Interviewer: The target is a bacterial HIT domain-containing protein: MTCIFCQILARELPGEILYEDEDLGVIRDVNPEAPVHLLIIPKRHFDSMNSLDEKTAQIAAKMFLAAKKMAEAHGIQSGYKVLINNGMGAGQQVRHLHMHLMGGWERRQGRR

The starting nanobody, numbered sequentially along its chain, is: EVQLVESGGGLVQAGGSLRLSCVASGINSSMGFVAWYRQPPGNERDWVATIGIRSTAFADSVKGRFTVSRDNAKNTLYLQMNSLEPEDTATYYCWDVFKDIWGQGTLVTVSS

Computed backbone of the complex, before any changes:
């Protein structure tokens, strides 16, 4: 596989892997746009949402649950965004389906 | 069935240190993906720290003072708490995020 996300999850490239199960992995974005910026990535390679079908679409439910759990595990459950850039025309830079989880702006406004 | 048990709490003077343990036990038990939370007296539970496979995260209020580590042979996670302040007074819980299992908690009291 030549996909960077596949290689990171296979430990062939370095990456800040937070969580992994049978279906997906969670890593920190190397160029964060928020105080908490995680990537939720199916282990199976899908180029984008366009590669999903009825048999594989259940991965989306697992990705949403993982996003909720990761938000709780980072104390941002009161406010976070999830985003999928689907296709290069929408800013997808790695051709492997992934969901951005971003939050923590209010956390940084208070005392440390 | 998996159970989480925290230990290591107690009374400590401000500026002091404590090390908390979270042990997973039970038949065929293994430590899952775990976060530390704390509940100050009369308040809601607050997120403290999360230990991932190759990455950790800390609440801003404890960053630089608390560290986490794992002993896989003992199925144990540690929360090392340094430079303790009275605001750190709370019952500390470990939480297996995906199994949704909480330990019973260990009380930490920091005197001024």
């Amino acid at each position: 596989m030549t996909c960077i996300f596949c290689q990171i999850l296979a430990r062939e490239l370095p990456g800040e892997i937070l969580y992994e199960d049978e279906d997906l992995g969670v890593i920190r974005d190397v160029n964060p746009e928020a105080p908490v910026h995680l990537l939720i990535i199916p282990k199976r390679h899908f180029d984008s949402m366009n590669s999903l079908d009825e048999k594989t679409a259940q991965i989306a439910a697992k990705m949403f649950l993982a996003a909720k759990k990761m938000a709780e595990a980072h104390g941002i459950q009161s406010g976070y965004k999830v985003l999928i850039n689907n296709g290069m025309g929408a800013g997808q830079q790695v051709r492997h389906l992934h969901m951005h989880l971003m939050g923590g702006w209010e956390r940084r406004q208070g005392r440390r | 069935e998996v159970q989480l048990v925290e230990s290591g709490g107690g009374l400590v003077q401000a500026g002091g240190s404590l090390r908390l343990s979270c042990v997973a036990s039970g038949i065929n038990s293994s430590m899952g993906f775990v976060a530390w939370y704390r509940q100050p007296p009369g308040n809601e539970r607050d997120w403290v720290a999360t230990i991932g496979i190759r990455s950790t995260a800390f609440a801003d209020s404890v960053k630089g003072r608390f560290t986490v580590s794992r002993d896989n042979a003992k199925n144990t996670l540690y929360l090392q708490m340094n430079s303790l302040e009275p605001e750190d007074t709370a019952t500390y819980y470990c939480w297996d995020v995906f199994k949704d299992i909480w330990g019973q908690g260990t009380l930490v009291t920091v005197s001024s």

Designer: Every structure and binding outcome here is a computed prediction, not a measurement.

Interviewer: Does F33V bind better or worse than the starting design?

Designer: Better, in the prediction. In CDR1, phenylalanine rests against target L18, Y19, M70 and A73, and valine keeps all but A73. A smaller hydrophobic side chain may fit this patch more comfortably. This becomes the best design so far.

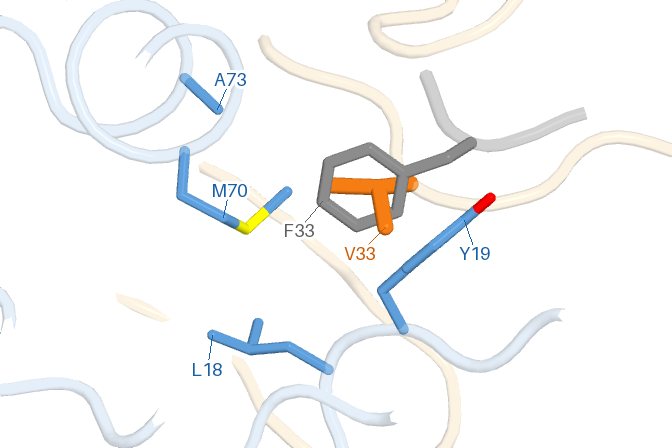
F33V beside target L18, Y19, M70 and A73, with the old side chain gray, the new one orange and the target blue. In every panel, a dashed line is a polar contact in that particular model; only those that persist from model to model count as bonds in the text.

Interviewer: Is V33L+S55A a tighter or looser binder?

Designer: Predicted tighter, so both swaps stay. Leucine touches only target M70. In CDR2, alanine gives up serine's hydrogen bonds to target E16 and R28 but still nestles against E16 and L18. Binder T56 and V97 regain backbone hydrogen bonds lost with F33V. Neither swap can take the credit alone.

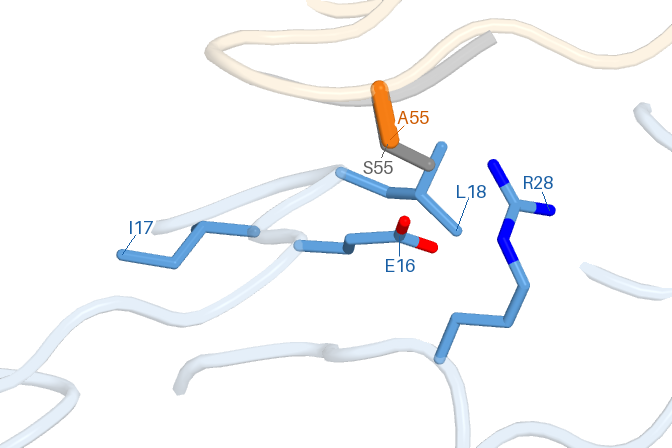
S55A beside target E16, I17, L18 and R28.

Interviewer: Could L33F+I53T weaken the interaction?

Designer: Yes, the prediction is far weaker. The restored ring reaches target Y19 and A73 again. But in CDR2, threonine loses isoleucine's packing against target I17, Y19 and E20, and its backbone bond to I17. That lost grip may matter, though the ring could share the blame.

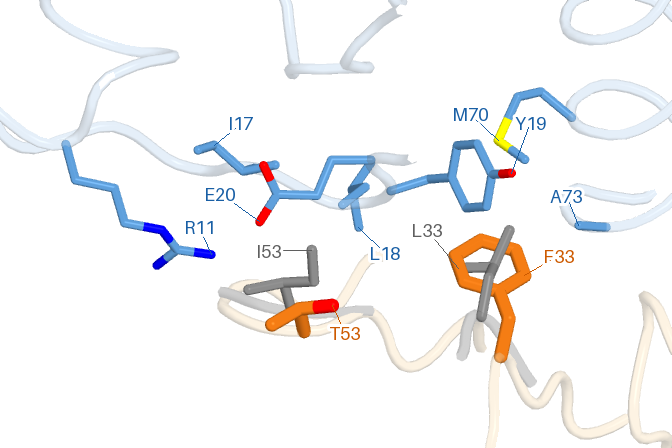
L33F and I53T beside target I17, L18, Y19, M70 and A73.

Interviewer: What is the expected outcome of I53L?

Designer: Probably unchanged binding, so isoleucine stays. Leucine covers the same target residues and keeps the backbone bond to L18, though not to I17. Similar size and hydrophobicity seem to suffice.

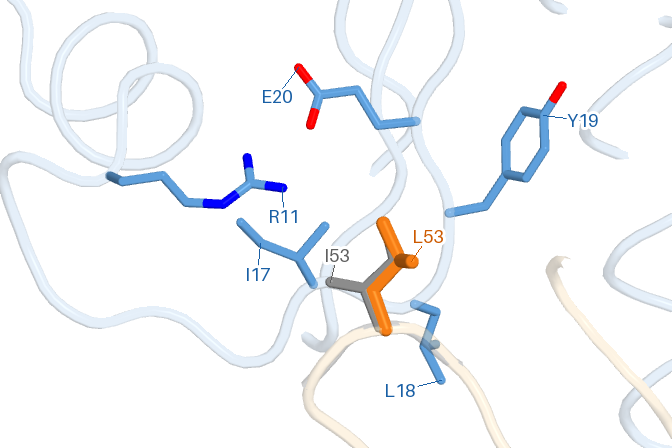
I53L beside target I17, L18, Y19 and E20.

Interviewer: Would I regret ordering I53Y+A55T?

Designer: Probably, as predicted binding falls sharply. No reliable bound structure emerges. Both swaps add bulk where CDR2 lies against target E16 through E20, so crowding is a possible cause.

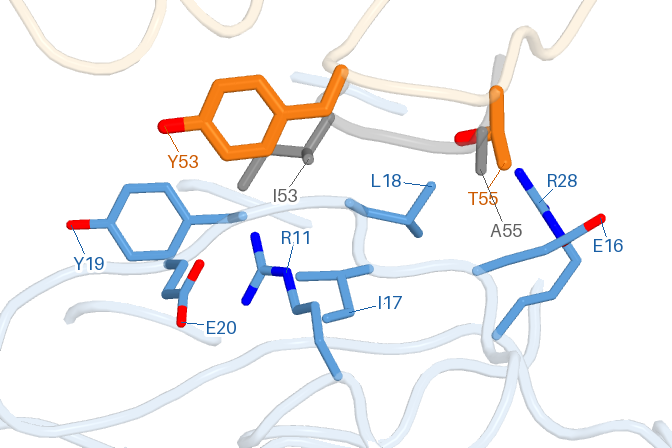
I53Y and A55T beside target E16, I17, L18, Y19 and E20.

Interviewer: How does T50L compare with the best design so far?

Designer: Binding is likely impaired. This CDR2 threonine hydrogen-bonds to the backbone of target A73. Leucine touches A73 and H74 but has no hydroxyl, and the extra packing apparently cannot replace that bond.

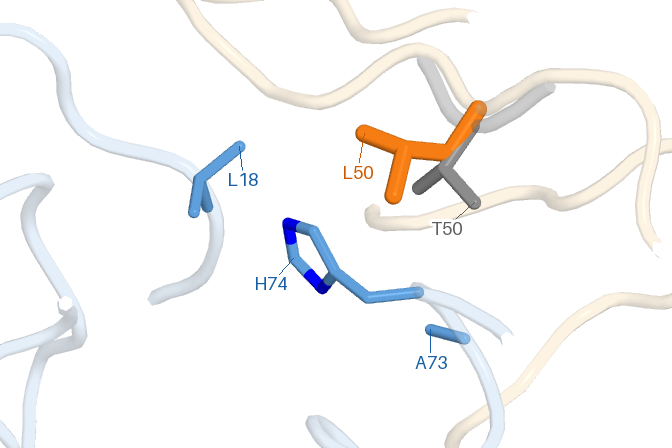
T50L beside target L18, A73 and H74.

Interviewer: Does F58W bind better or worse?

Designer: Worse, by prediction. Either ring at this CDR2 position only grazes target R107, so the contacts don't explain the drop.

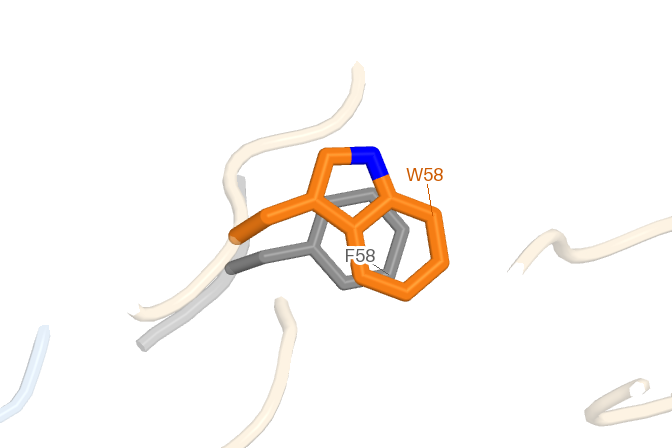
F58W, with no target residue close enough to draw.

Interviewer: Is T50L+I53T tighter or looser?

Designer: Much looser in the model, which finds no dependable way to dock it. The swaps remove the hydroxyl that bonds to target A73 and shrink the side chain covering I17, Y19 and E20. T50L alone does less harm, suggesting that I53T adds to the damage.

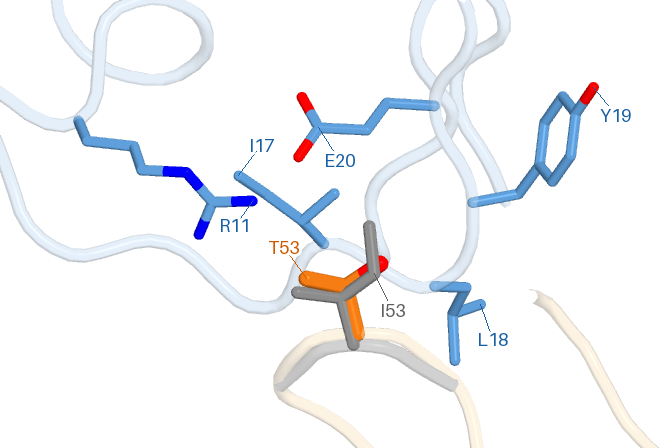
I53T beside target I17, L18, Y19 and E20.

Interviewer: Could L33Y+R54Q+W95T+F98Y weaken binding?

Designer: Yes, it likely weakens it greatly, and the binder's placement becomes uncertain. Both tyrosines bring hydroxyls to positions that pack against target M70, while threonine removes the large CDR3 ring lying on E72. R54Q removes a positive charge near target R11, but its effect can't be separated out.

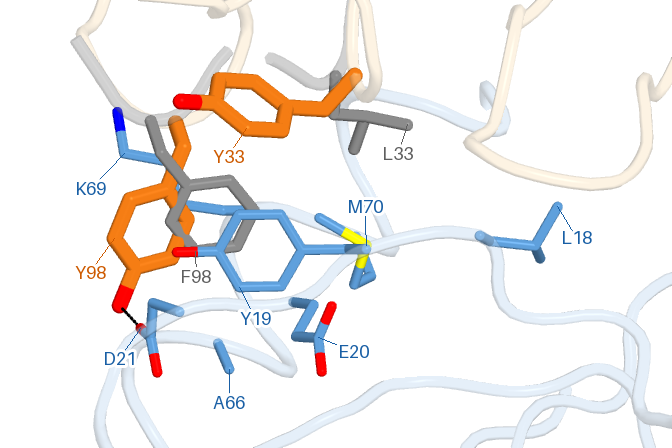
L33Y and F98Y beside target L18, Y19, A66, K69 and M70.

Interviewer: What do you expect from L33T+G52P+T56S+V97G?

Designer: Probably much diminished binding, with no trustworthy complex to inspect. Threonine and glycine trim the hydrophobic side chains that meet target M70, K69 and A73. Proline may distort CDR2 beside target I17 and L18, and T56S alters a residue whose backbone bonds to R28. Any could contribute.

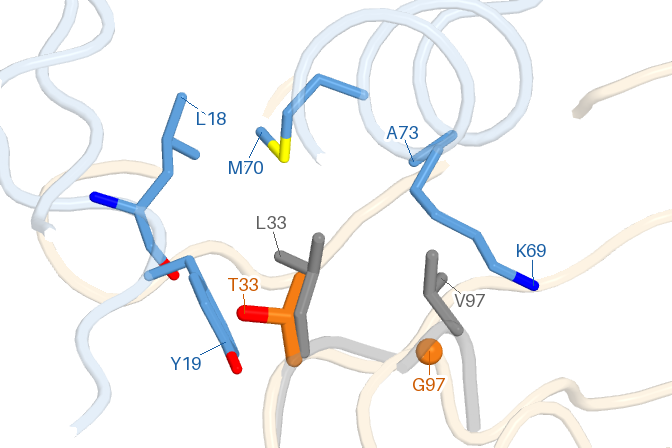
L33T and V97G laid onto the earlier design's pose, beside target Y19, K69, M70 and A73.

Interviewer: Would I regret ordering I53K+R54Q?

Designer: Probably, since the predicted loss is large. Lysine forms a salt bridge with target E20, but stops packing against I17 and Y19 and brings positive charge near R11. Glutamine removes the neighboring positive charge, packs against target E16 and I17, and adds a hydrogen bond to I17's backbone. I suspect the lysine, though it isn't isolated.

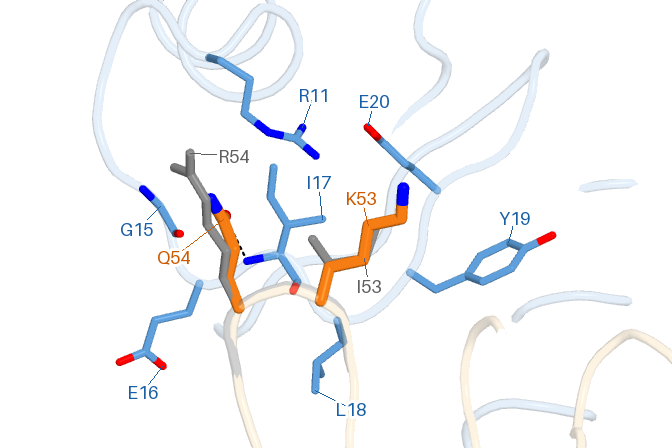
I53K and R54Q beside target R11, E16, I17, Y19 and E20.

Interviewer: How does G52T+F98H compare?

Designer: Likely severely impaired, and no convincing binding arrangement appears. In CDR3, F98 sits against target Y19, A66, K69 and M70, a largely hydrophobic surface that may suit polar histidine poorly. Threonine could also crowd the place where glycine skims target I17 and L18.

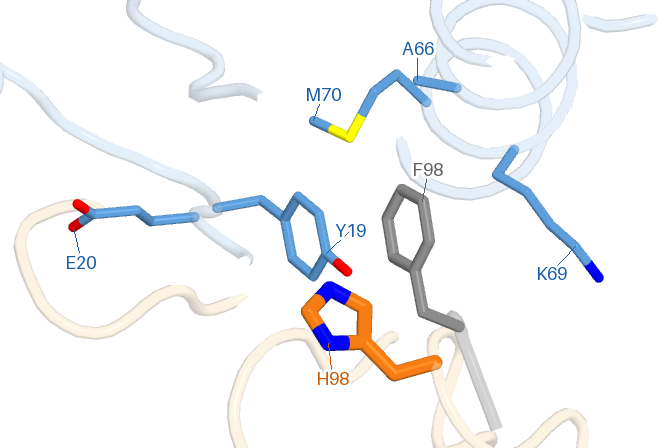
F98H laid onto the earlier design's pose, beside target Y19, A66, K69 and M70.

Interviewer: Does W95F bind better or worse?

Designer: Far worse, the model predicts. Tryptophan lies against target E72, which phenylalanine hardly reaches. Binder Y37 also loses its hydrogen bond to target Q77, W47 its packing on A73, and F98 its contact with A66. Despite new contacts around A73 and H74, this suggests tryptophan helps seat the whole binder.

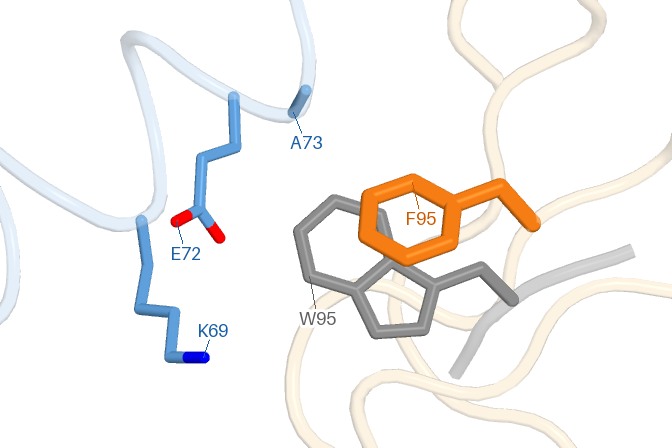
W95F beside target K69, E72 and A73.

Interviewer: Is L33V+I53L+R54Q+F58Y tighter or looser?

Designer: Neither, as predicted affinity matches the best design so far, which stays. Valine touches target Y19 as well as M70, leucine covers I17, L18 and Y19, and glutamine again hydrogen-bonds to I17. Tyrosine, like phenylalanine, just brushes R107. Together they bring no net gain.

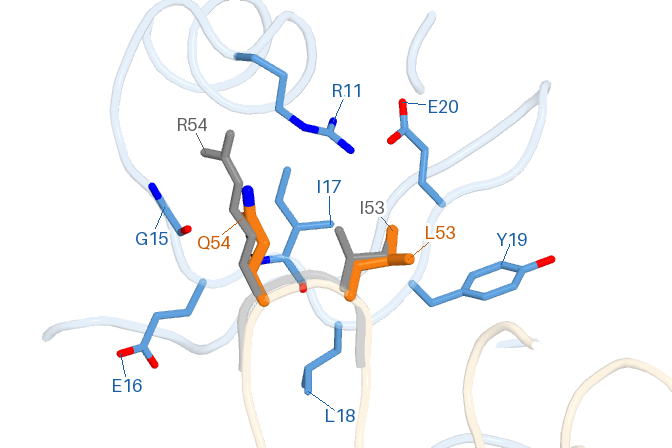
I53L and R54Q beside target R11, E16, I17, L18 and Y19.

Interviewer: Could M31K+I53L+R54Q+A57D weaken the interaction?

Designer: Unlikely; the prediction is stronger binding, and all these swaps carry forward. In CDR2, alanine scarcely reaches target R28 and H74, whereas aspartate forms a salt bridge with R28 and a hydrogen bond with H74. Leucine and glutamine behave as in the previous mutant, and position 31 has no lasting target contact either way. A57D is the most plausible source of the gain, but no mutant isolates it.

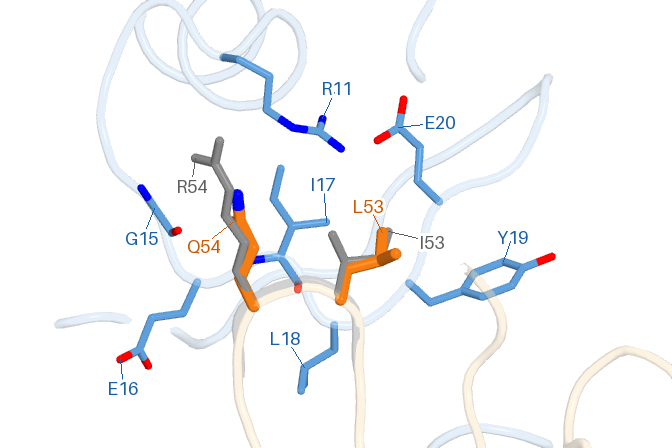
I53L and R54Q beside target R11, E16, I17, L18 and Y19.

Interviewer: What is the expected outcome of Q54L+A55M+W95L+F98K?

Designer: Probably diminished binding. Methionine spreads across target E16, I17, L18 and R28, and L95 still touches E72. However, L54 loses glutamine's side-chain bond to target I17, and lysine gives up F98's packing on Y19, A66, K69 and M70, making only a backbone bond to K69. Those losses may outweigh the gains.

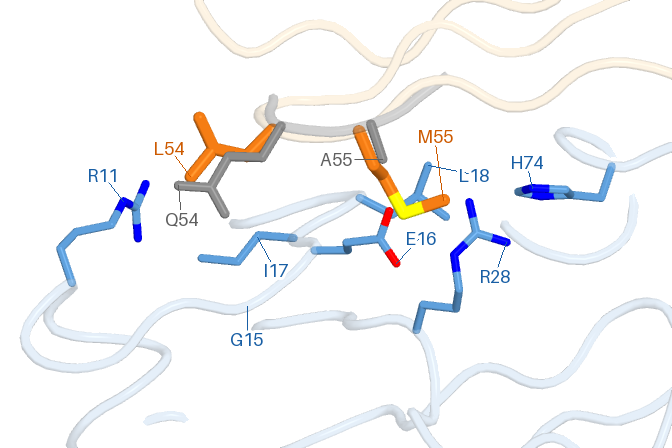
Q54L and A55M beside target R11, E16, I17, L18 and R28.

Interviewer: Would I regret ordering F58Y+K99N?

Designer: Not really, as predicted binding is about the same. Tyrosine loses a faint contact with target R107, and CDR3 position 99 has no steady target contact before or after. Neither swap is kept.

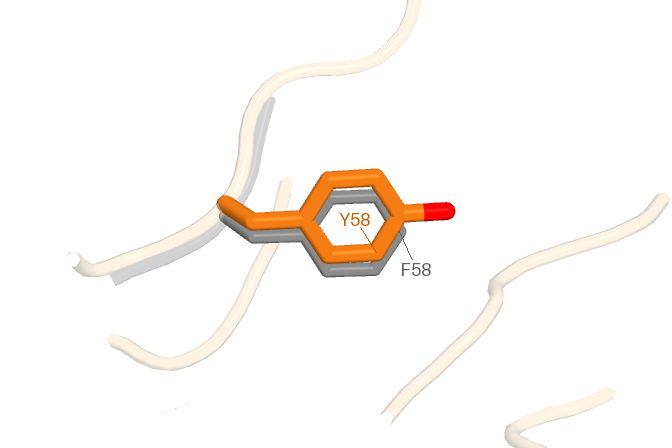
F58Y, with no target residue close enough to draw.

Interviewer: How does L33V+L53P+A55Y+F98L compare?

Designer: Likely far weaker, with no credible docked structure. Proline lacks the backbone NH that may be needed to pair with target L18, tyrosine could crowd that same residue, and leucine removes the ring resting on Y19 and M70. Valine at 33 is tolerated in earlier mutants, so it is a less likely culprit.

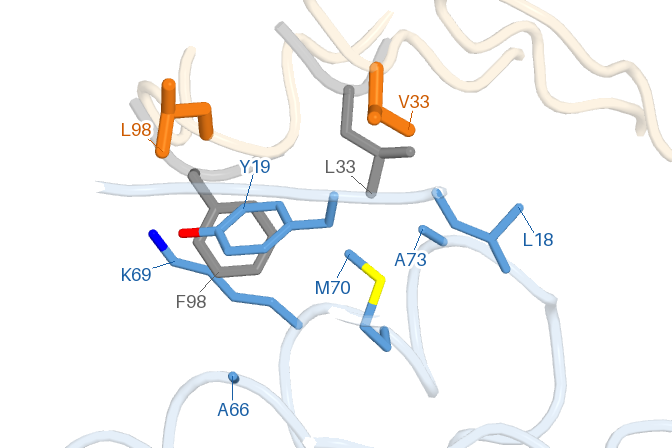
L33V and F98L beside target L18, Y19, A66, K69 and M70.

Interviewer: Which design is best overall?

Designer: The one carrying M31K+F33L+I53L+R54Q+S55A+A57D. It is predicted to bind far better than the start, with a confidently modelled interface.

Its sequence is: EVQLVESGGGLVQAGGSLRLSCVASGINSSKGLVAWYRQPPGNERDWVATIGLQATDFADSVKGRFTVSRDNAKNTLYLQMNSLEPEDTATYYCWDVFKDIWGQGTLVTVSS

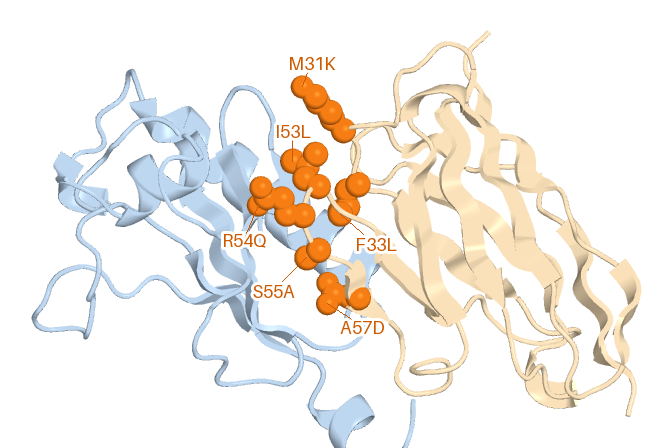
The whole final complex, with the target pale blue, the binder pale orange and side chains that differ from the start as orange spheres.

Interviewer: What does this target want from a binder?

Designer: The predictions favor hydrophobic cover for target I17, L18, Y19 and M70: leucine or valine at binder position 33, isoleucine or leucine at 53, and phenylalanine at 98. Binder CDR2 pairs its backbone with target I17 and L18, and the best design keeps G52 and A55 small beside them.

Along the target helix, they favor binder W95 against E72 and T50 bonding to A73, with Y37, W47 and V97 holding the same stretch. Aspartate at 57 suits target R28 and H74, and glutamine at 54 avoids a like charge near R11, though support for both comes only from combined swaps.

They argue against T50L, W95F and F58W individually. With less certainty, they also disfavor prolines in CDR2, bulk at 55, and polar or charged side chains at 53 and 98, even when one offers a new salt bridge.